# Side-chain changes in a nanobody against peptidase M15A

The target is peptidase M15A from Desulfotignum, possibly a single domain of it: MTNSISINWADYFPYLQPHEFVCNCTQKCGLQNMTKEHMDRLYAARVFVDKEGVKFDIISGSRCGPWNQHEGGSFSSDHLTGEGTDIFVPGSRHRFLILEALMKAGFRRIGIGRTFLHAGSAGRNPQEVCWLY

The binder is a nanobody, numbered sequentially like the target, and starts as: QVQLQESGGGLEQPGGSLRLSCATSGVTLDLDFMGWYRQAPGKQRELVATFLTDGEEVYADFVEGRFTISRDNAKNTVYLQMNGLRPEDTAVYYCHAVRVKVGSPGLRRYWGQGTQVTVSS

Predicted complex (target, then binder):
Amino acid sequence: MTNSISINWADYFPYLQPHEFVCNCTQKCGLQNMTKEHMDRLYAARVFVDKEGVKFDIISGSRCGPWNQHEGGSFSSDHLTGEGTDIFVPGSRHRFLILEALMKAGFRRIGIGRTFLHAGSAGRNPQEVCWLY
Amino acid sequence: QVQLQESGGGLEQPGGSLRLSCATSGVTLDLDFMGWYRQAPGKQRELVATFLTDGEEVYADFVEGRFTISRDNAKNTVYLQMNGLRPEDTAVYYCHAVRVKVGSPGLRRYWGQGTQVTVSS
């Protein structure tokens, strides 16, 4: 078996760019391990939202182990394996349209925060779940 | 169910021009993002130019105003006018389209076979 396919960021330009997904840790570790299946799904969601004229601001993608722990993430967090993305939600219209787009794009793990939505793709985690932070 | 066919590649001199065409066939009404990518030997595929969903045109920085993307929706054809060609533009040029629909997986990517552009040094 050949290895997992790393993504070609040109396939997501200009809508989703690598700097938006780099780990936010204070050490600036540079981790960016986003996966193809997650990014393809996210791209579909981004297209759905773009047709509505609503901003789709990425606030978290990859997380290194230490940063995931700092953020209170679980051991199995989608963010650790490049299968998690948090999107900024500034208001109720944004929440509705981004949530709708994530569901249309086939995300089966969605976390709902007051100011963000989490889109999760990790198959190791529970599916068909939607939770509140 | 979507096929893309590029044409118009060839050999040119520096400073010359070529016009690439991409004809689409099959179910094309709901395609998003039609544009051009290129891949030189030993390099990753890179965007050259594309239309966004709202019709906005996006060009890679290396284009430097030399190429123009256009389309004829009645003919289901996208074009790339390439002027001021340089040896660095030598690559296989691919037409690319996506379809986004509800579901998992909802994203489908379509690529043409590629057309060779060669600019002599």
């Amino acid at each position: 078996m050949t290895n997992s396919i790393s993504i070609n960021w040109a396939d997501y330009f200009p809508y989703l760019q690598p700097h938006e997904f780099v780990c936010n840790c204070t050490q600036k570790c540079g981790l960016q391990n986003m996966t193809k299946e997650h990014m393809d799904r996210l791209y579909a969601a981004r297209v759905f939202v773009d047709k509505e004229g609503v901003k789709f601001d990425i606030i978290s993608g990859s997380r290194c182990g230490p940063w995931n722990q700092h953020e209170g993430g679980s051991f199995s967090s989608d963010h650790l394996t490049g299968e998690g993305t948090d999107i900024f939600v500034p208001g109720s219209r944004h929440r509705f349209l981004i949530l709708e787009a994530l569901m249309k794009a086939g995300f089966r793990r969605i976390g709902i925060g007051r100011t963000f939505l989490h889109a999760g793709s990790a198959g190791r985690n529970p599916q068909e779940v939607c939770w509140l932070y | 169910q979507v096929q893309l066919q590029e044409s118009g590649g060839g050999l040119e001199q520096p400073g010359g021009s070529l016009r690439l065409s991409c004809a689409t066939s099959g179910v094309t009404l709901d395609l998003d993002f039609m544009g051009w990518y290129r891949q030189a030997p030993g390099k990753q595929r890179e965007l050259v130019a594309t239309f966004l969903t709202d019709g906005e045109e996006v060009y890679a920085d290396f284009v430097e105003g030399r190429f123009t993307i256009s389309r004829d929706n009645a003919k289901n054809t996208v074009y790339l006018q390439m002027n001021g060609l340089r040896p660095e533009d030598t690559a296989v040029y691919y037409c690319h389209a996506v379809r986004v629909k509800v579901g998992s997986p909802g994203l489908r990517r379509y690529w043409g076979q590629g057309t060779q552009v060669t600019v002599s040094s």

All structures and binding effects described here are model predictions, not experimental findings.

## CDR2 and the target's Asp50

The first mutant combines Thr53→Gln in CDR2 with Val102→Glu in CDR3. In the starting design, Thr53 hydrogen-bonds to target Asp50, and Val102 rests against target Lys104. For this variant, the predicted strength of binding stays about the same. Gln53 keeps the hydrogen bond, adds another to the backbone of target Val47 and lies against target Lys51, while Glu102 still meets Lys104. Extra contacts need not bring a net gain, and the starting design remains the current lead.

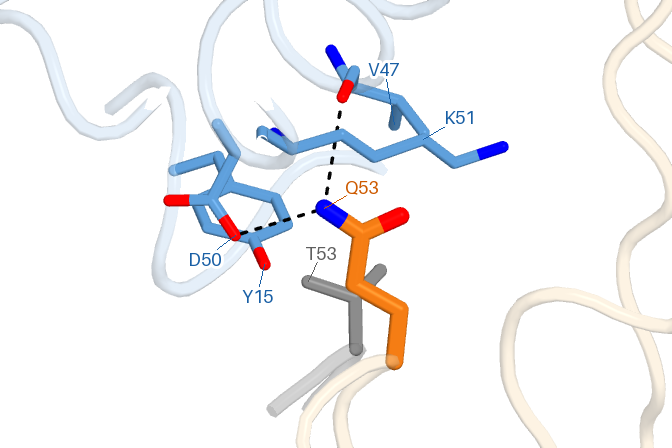
Thr53→Gln with target Tyr15, Val47, Asp50 and Lys51; in the close-ups, old side chains are gray, new ones orange and target residues blue. Here and below, any dashes link polar atoms that lie close in one sampled model; the description keeps to bonds found in a majority of the models.

Glu56→Arg reverses the charge of a CDR2 residue that has no steady contact with the target. In the model, this change appears to boost binding, and the mutant becomes the current lead. Arg56 only grazes target Asp50, and binder Asp32 gains contact with target Val47. The benefit is probably electrostatic, since a positive side chain suits the surroundings of an aspartate better than a negative one.

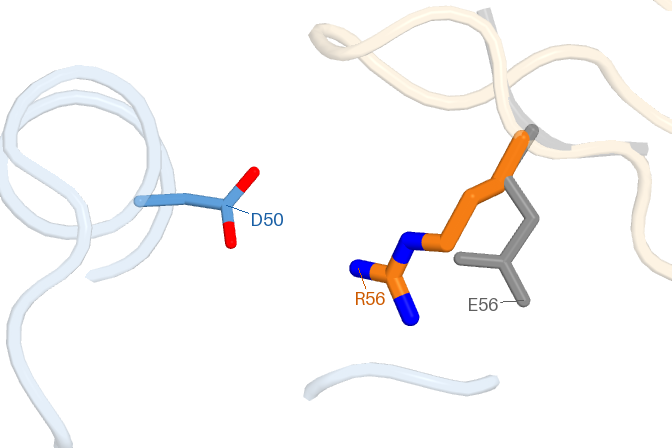
Glu56→Arg beside target Asp50.

## CDR3 along the target's helices

Here Ser104→Gly and Leu107→Ala are examined together. Binder Ser104 hydrogen-bonds to target Arg41 and touches target Gly106, while Leu107 lies against target Asp40 and Tyr43. Predicted binding is diminished, so the pair is dropped. Gly104 has no hydroxyl to offer Arg41, and Ala107 keeps contact with Tyr43 and forms a backbone hydrogen bond with Asp40. Binder Thr53, Val98 and Val102 gain contacts, but these apparently cannot compensate for trimming two side chains.

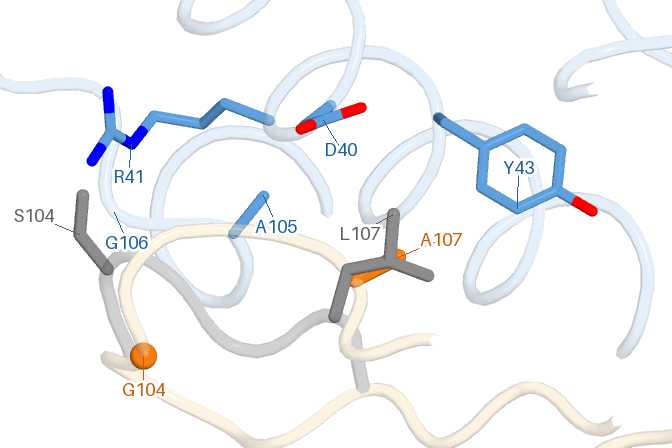
Ser104→Gly and Leu107→Ala with target Asp40, Arg41, Tyr43, Ala105 and Gly106.

Leu107→Ser alters that same contact with target Asp40 and Tyr43, this time alone. It seems to diminish predicted affinity sharply and is discarded. The model finds no reliable placement for the binder, so the new contacts are unknown. A small, polar serine is probably a poor substitute for a nonpolar side chain beside the tyrosine ring.

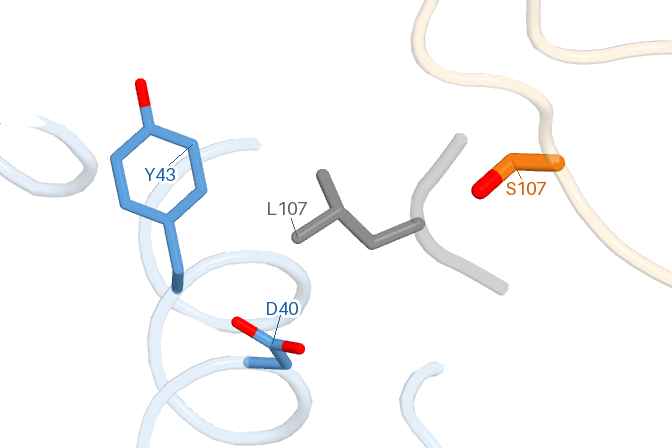
Leu107→Ser, overlaid on the earlier design's pose, with target Asp40 and Tyr43.

Val102→Trp enlarges the binder residue that rests against target Lys104. Once it is introduced, the modelled interaction weakens, and the current lead stands. Trp102 still touches Lys104, so the contacts do not explain the loss. Since glutamate was tolerated here in a double mutant, the bulk of the rings may be the difficulty.

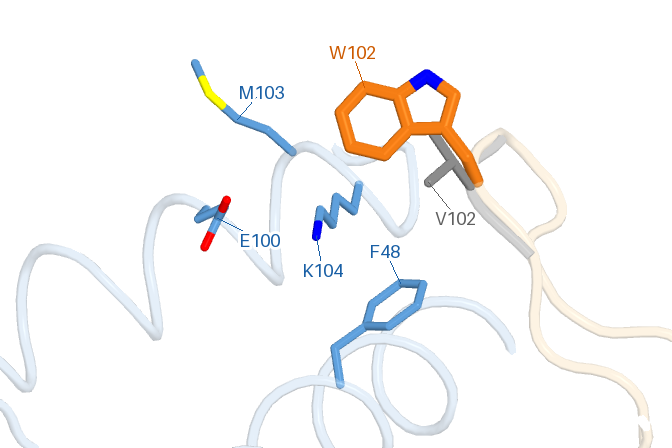
Val102→Trp with target Phe48, Glu100, Met103 and Lys104.

The next mutant pairs Val98→Met with Ser104→Glu. Binder Val98 only brushes target Tyr43, and Ser104 contacts target Arg41 and Gly106. Introduced into the binder, these changes leave predicted affinity about where it was, and neither is kept. Met98 reaches Tyr43 more fully, and Glu104 forms a salt bridge with Arg41. Charged groups pay a price for shedding water, which may be why the bridge brings no evident advantage over the serine's hydrogen bond.

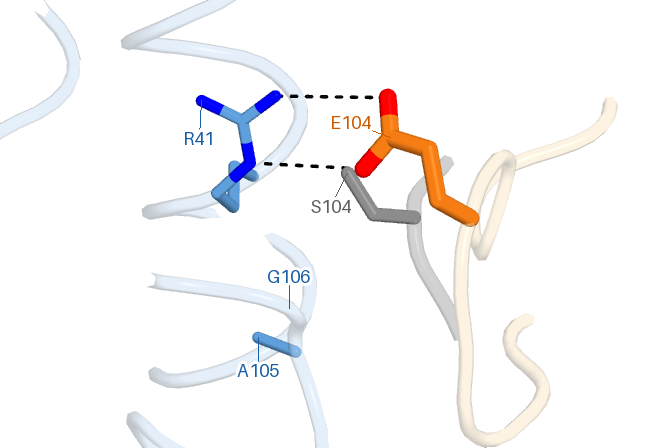
Ser104→Glu with target Arg41, Ala105 and Gly106.

Gly103→Val adds a side chain where the binder's backbone hydrogen-bonds to the backbone of target Lys104. For this variant, the computed strength of binding shrinks, and glycine stays. Val103 scarcely meets Lys104, the hydrogen bond is gone, and binder Ser104 leaves target Gly106. Glycine can adopt backbone angles that valine cannot, and the loop probably needs that freedom to reach its partner.

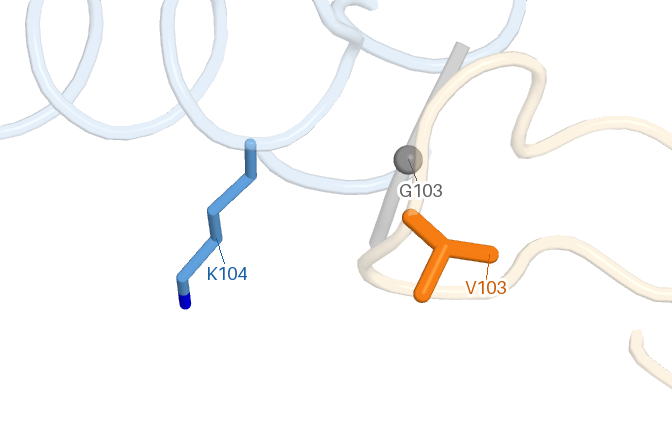
Gly103→Val beside target Lys104.

## CDR1 and CDR3 across the target's charged and aromatic residues

Asp32→Ser in CDR1 comes together with Ser104→Thr. Binder Asp32 forms a salt bridge with target Lys51 and touches Val47, while Ser104 contacts target Arg41 and Gly106. In the model, the pair appears to compromise binding and is set aside. Ser32 merely grazes Val47, and Thr104 makes only faint contact with target Lys104 and Ala105. Binder Val102 and Pro105 gain contacts, but the salt bridge and the hydrogen bond to Arg41 are both lost, and either loss could be responsible.

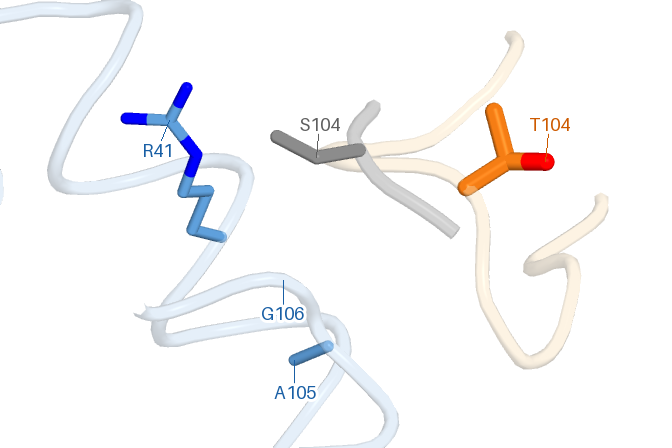
Ser104→Thr with target Arg41, Ala105 and Gly106.

Here Phe33→Trp and Tyr59→Leu are examined. Binder Phe33 sits against target Tyr15, Tyr43 and Val47, whereas Tyr59 in CDR2 has no lasting contact. Predicted binding is reduced, and both changes are dropped. Trp33 retains only Tyr43, Leu59 remains out of contact, and binder Ser104 loses target Gly106. The larger ring may fit this site poorly, though an indirect effect of Leu59 cannot be excluded.

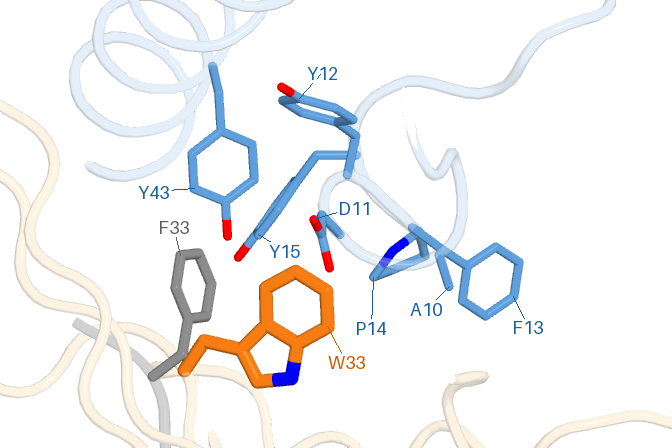
Phe33→Trp with target residues Ala10 through Tyr15, and Tyr43.

Val98→Met is now combined with Arg109→Asn. Binder Val98 lightly touches target Tyr43, and Arg109 lies against target Asp11 and hydrogen-bonds to its backbone. The pair seems to diminish predicted affinity severely and is not kept. No dependable model of the complex emerges. Because Met98 was tolerated in an earlier pair, suspicion falls on Asn109, which lacks both the reach and the charge of arginine.

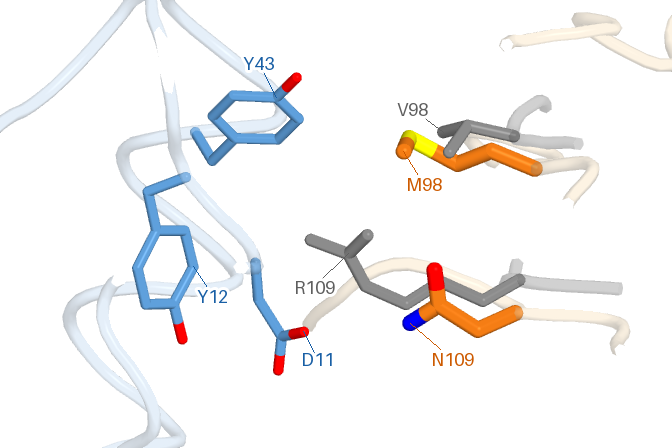
Arg109→Asn and Val98→Met with target Asp11, Tyr12 and Tyr43.

Lys101→Arg and Leu107→Val both fall in CDR3. Binder Lys101 skims target Phe48 and Lys104, and Leu107 rests on target Asp40 and Tyr43. Once they are introduced, the modelled interaction strengthens, making this mutant the current lead. Arg101 still only skims Phe48, while Val107 settles against target Tyr43 and Ala44. Binder Asp32 loses target Val47, and Ser104 loses target Gly106. A compact side chain that remains nonpolar may suit this helix face, but the contributions of the two changes cannot be separated.

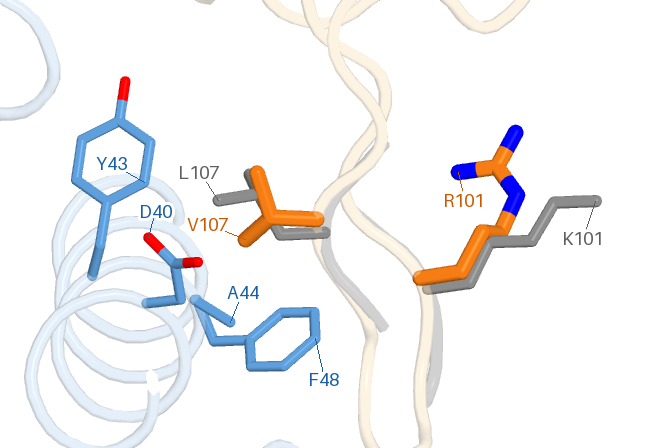
Leu107→Val and Lys101→Arg with target Asp40, Tyr43, Ala44 and Phe48.

Arg109→Met replaces the binder residue that lies against target Asp11 and hydrogen-bonds to its backbone. Introduced into the binder, it gives a predicted affinity that is badly compromised, so arginine stays. Again the model cannot place the binder with confidence. Methionine is long and flexible but uncharged. Together with the asparagine mutant, this suggests that this acidic part of the target calls for arginine's charged, hydrogen-bonding tip.

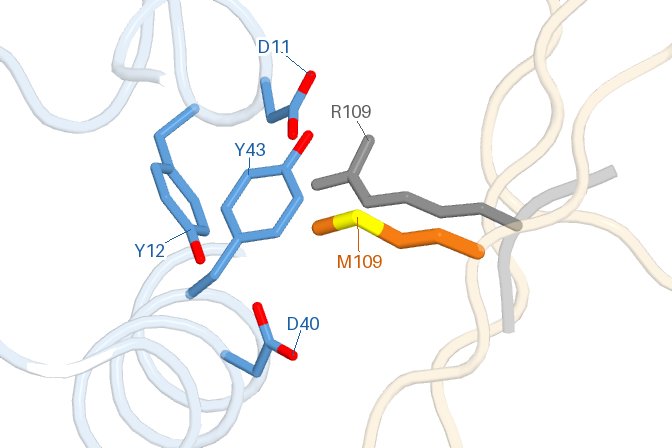
Arg109→Met with target Asp11, Tyr12, Asp40 and Tyr43.

Asp32→Ala changes the binder's salt-bridge partner for target Lys51. For this variant, the predicted strength of binding falls, and the current lead is unchanged. Ala32 manages only a glancing contact with target Val47. As a single change, it gives more direct evidence than the serine double mutant that the charge pair contributes.

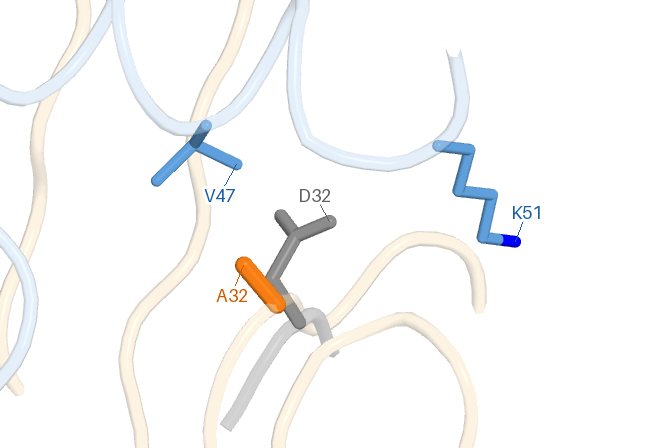
Asp32→Ala with target Val47 and Lys51.

## CDR1, CDR2 and CDR3 around the target's Tyr15 and Tyr43

Phe33→Arg puts a charged side chain in place of the ring that meets target Tyr15, Tyr43 and Val47. In the model, it appears to boost binding, and this mutant becomes the current lead. Arg33 hydrogen-bonds to target Tyr43 and to the backbone of target Phe13. Elsewhere, binder Arg56 gains a hydrogen bond to target Tyr15, Gln44 meets target Asn8, and Val100 meets Tyr43. In exchange, binder Val107 leaves Tyr43 and Ala44, and Arg109 gives up its bond to the Asp11 backbone. A site lined with aromatic rings can still offer polar partners, and arginine probably succeeds by reaching them.

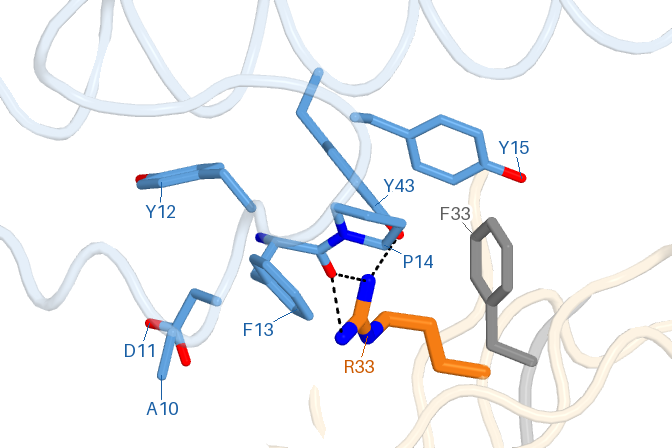
Phe33→Arg with target residues Ala10 through Tyr15, and Tyr43.

Here Arg33→Ser and Tyr59→Glu are examined. Binder Arg33 bonds to target Phe13 and Tyr43, while Tyr59 now brushes Phe13. Predicted binding is diminished, and the pair is dropped. Ser33 makes no steady contact, and Glu59 brushes Phe13 much as tyrosine did. Binder Val107 and Arg109 recover their earlier contacts, but Arg56 loses its bond to target Tyr15, and Arg109 loses the salt bridge to Asp11 that it makes in the current lead. Serine is probably too short to stand in for arginine, although Glu59 may share the blame.

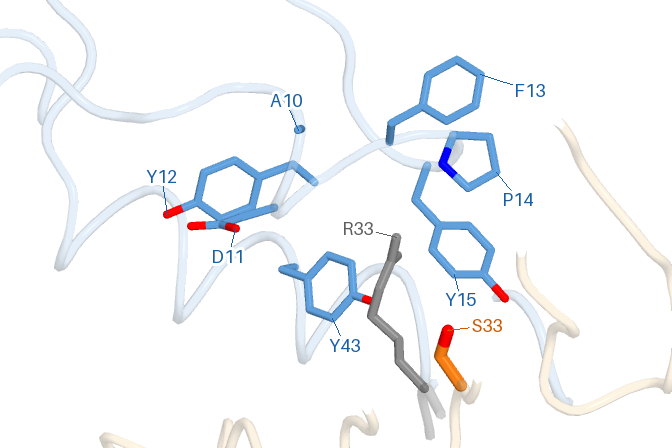
Arg33→Ser with target residues Ala10 through Tyr15, and Tyr43.

Val98→Leu lengthens a binder side chain that just reaches target Tyr43. It seems to leave predicted affinity essentially intact and is not carried forward. Leu98 presses on Tyr43, and binder Arg33 gains contacts with that ring and the backbone of target Ala10. Meanwhile, framework Tyr37 and Leu47 lose their packing against target Ala10 and Phe13, respectively. The gains and losses may simply cancel.

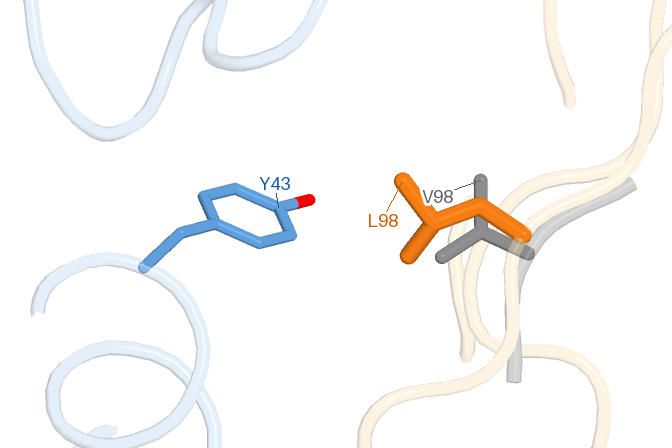
Val98→Leu beside target Tyr43.

Arg56→Tyr is paired with Gly103→Val. In the current lead, Arg56 hydrogen-bonds to target Tyr15 and forms a salt bridge with Asp50, while Gly103 bonds to the backbone of target Lys104. Once both changes are introduced, the modelled interaction weakens, and neither is kept. Both new residues lack steady contacts. Binder Val102 gains target Phe48, but Leu47 loses target Phe13, and Ser104 loses its bond to target Arg41. Val103 was already unfavorable alone, so the cost of Tyr56 is uncertain.

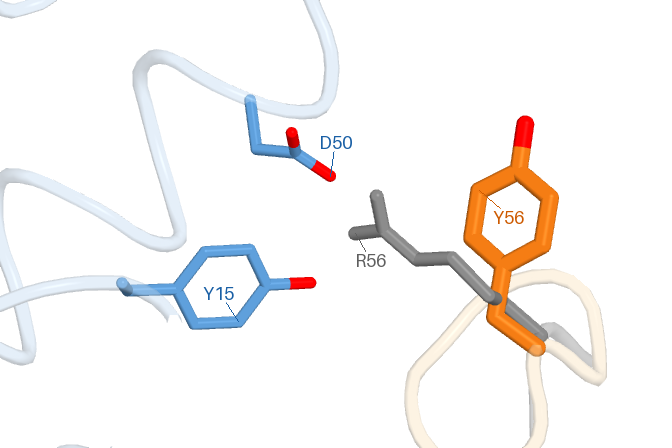
Arg56→Tyr with target Tyr15 and Asp50.

Asp32→Leu places a nonpolar side chain of similar size where the binder pairs with target Lys51. Introduced into the binder, it gives a much lower predicted affinity and is discarded. Leu32 finds no stable contact. Binder Val102 gains target Phe48, but Gln44 leaves target Asn8, Arg56 loses its bond to target Tyr15, and Arg109 loses its salt bridge to target Asp11. Like serine and alanine, leucine cannot pair with lysine's charge, and the wider losses suggest that it also shifts the binder's position.

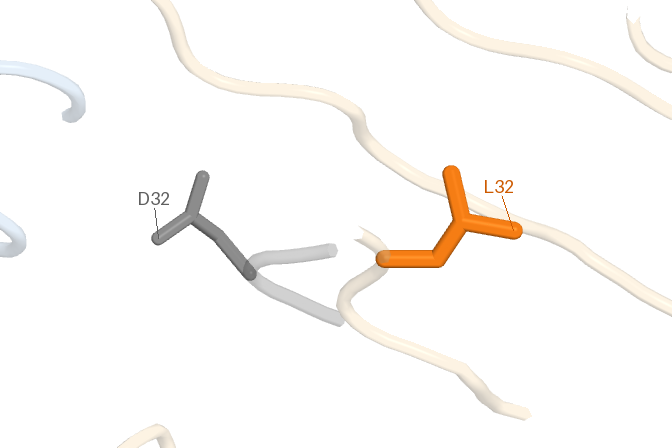
Asp32→Leu, with the old binder overlaid on the new pose and no target residue near enough to be drawn.

## What the predictions favor

The best design overall carries Phe33→Arg, Glu56→Arg, Lys101→Arg and Leu107→Val. It is predicted to bind far better than the starting nanobody, and its interface is modelled with confidence.

Its sequence is: QVQLQESGGGLEQPGGSLRLSCATSGVTLDLDRMGWYRQAPGKQRELVATFLTDGREVYADFVEGRFTISRDNAKNTVYLQMNGLRPEDTAVYYCHAVRVRVGSPGVRRYWGQGTQVTVSS

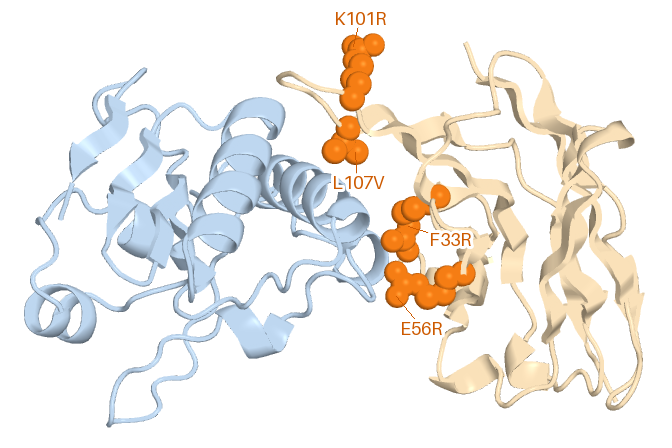
The whole final complex, with the target pale blue, the binder pale orange and the side chains that differ from the start as orange spheres.

The predictions favor a binder that matches the target's charges: Asp32 opposite target Lys51, Arg56 reaching target Asp50 and Tyr15, and Arg109 bridging target Asp11 and Asp40. At binder position 33, they favor a long hydrogen-bond donor that reaches target Tyr43 and the Phe13 backbone.

In CDR3, they favor glycine at 103 for the backbone bond to target Lys104, a polar partner for target Arg41 at 104, such as serine, and a medium-sized nonpolar residue at 107. Binder Val100 covers target Tyr43, Ala44, Val47 and Phe48, while Tyr37, Gln44, Arg45, Leu47, Leu52 and Val58 line the target's stretch from Asn8 to Tyr15. These positions are never varied, so their preferences remain untested.

The predictions argue against removing the charge at binder position 32 or 109, or placing serine at 107, tryptophan at 102 or valine at 103. They show no clear reward for enlarging position 98 merely to add contact.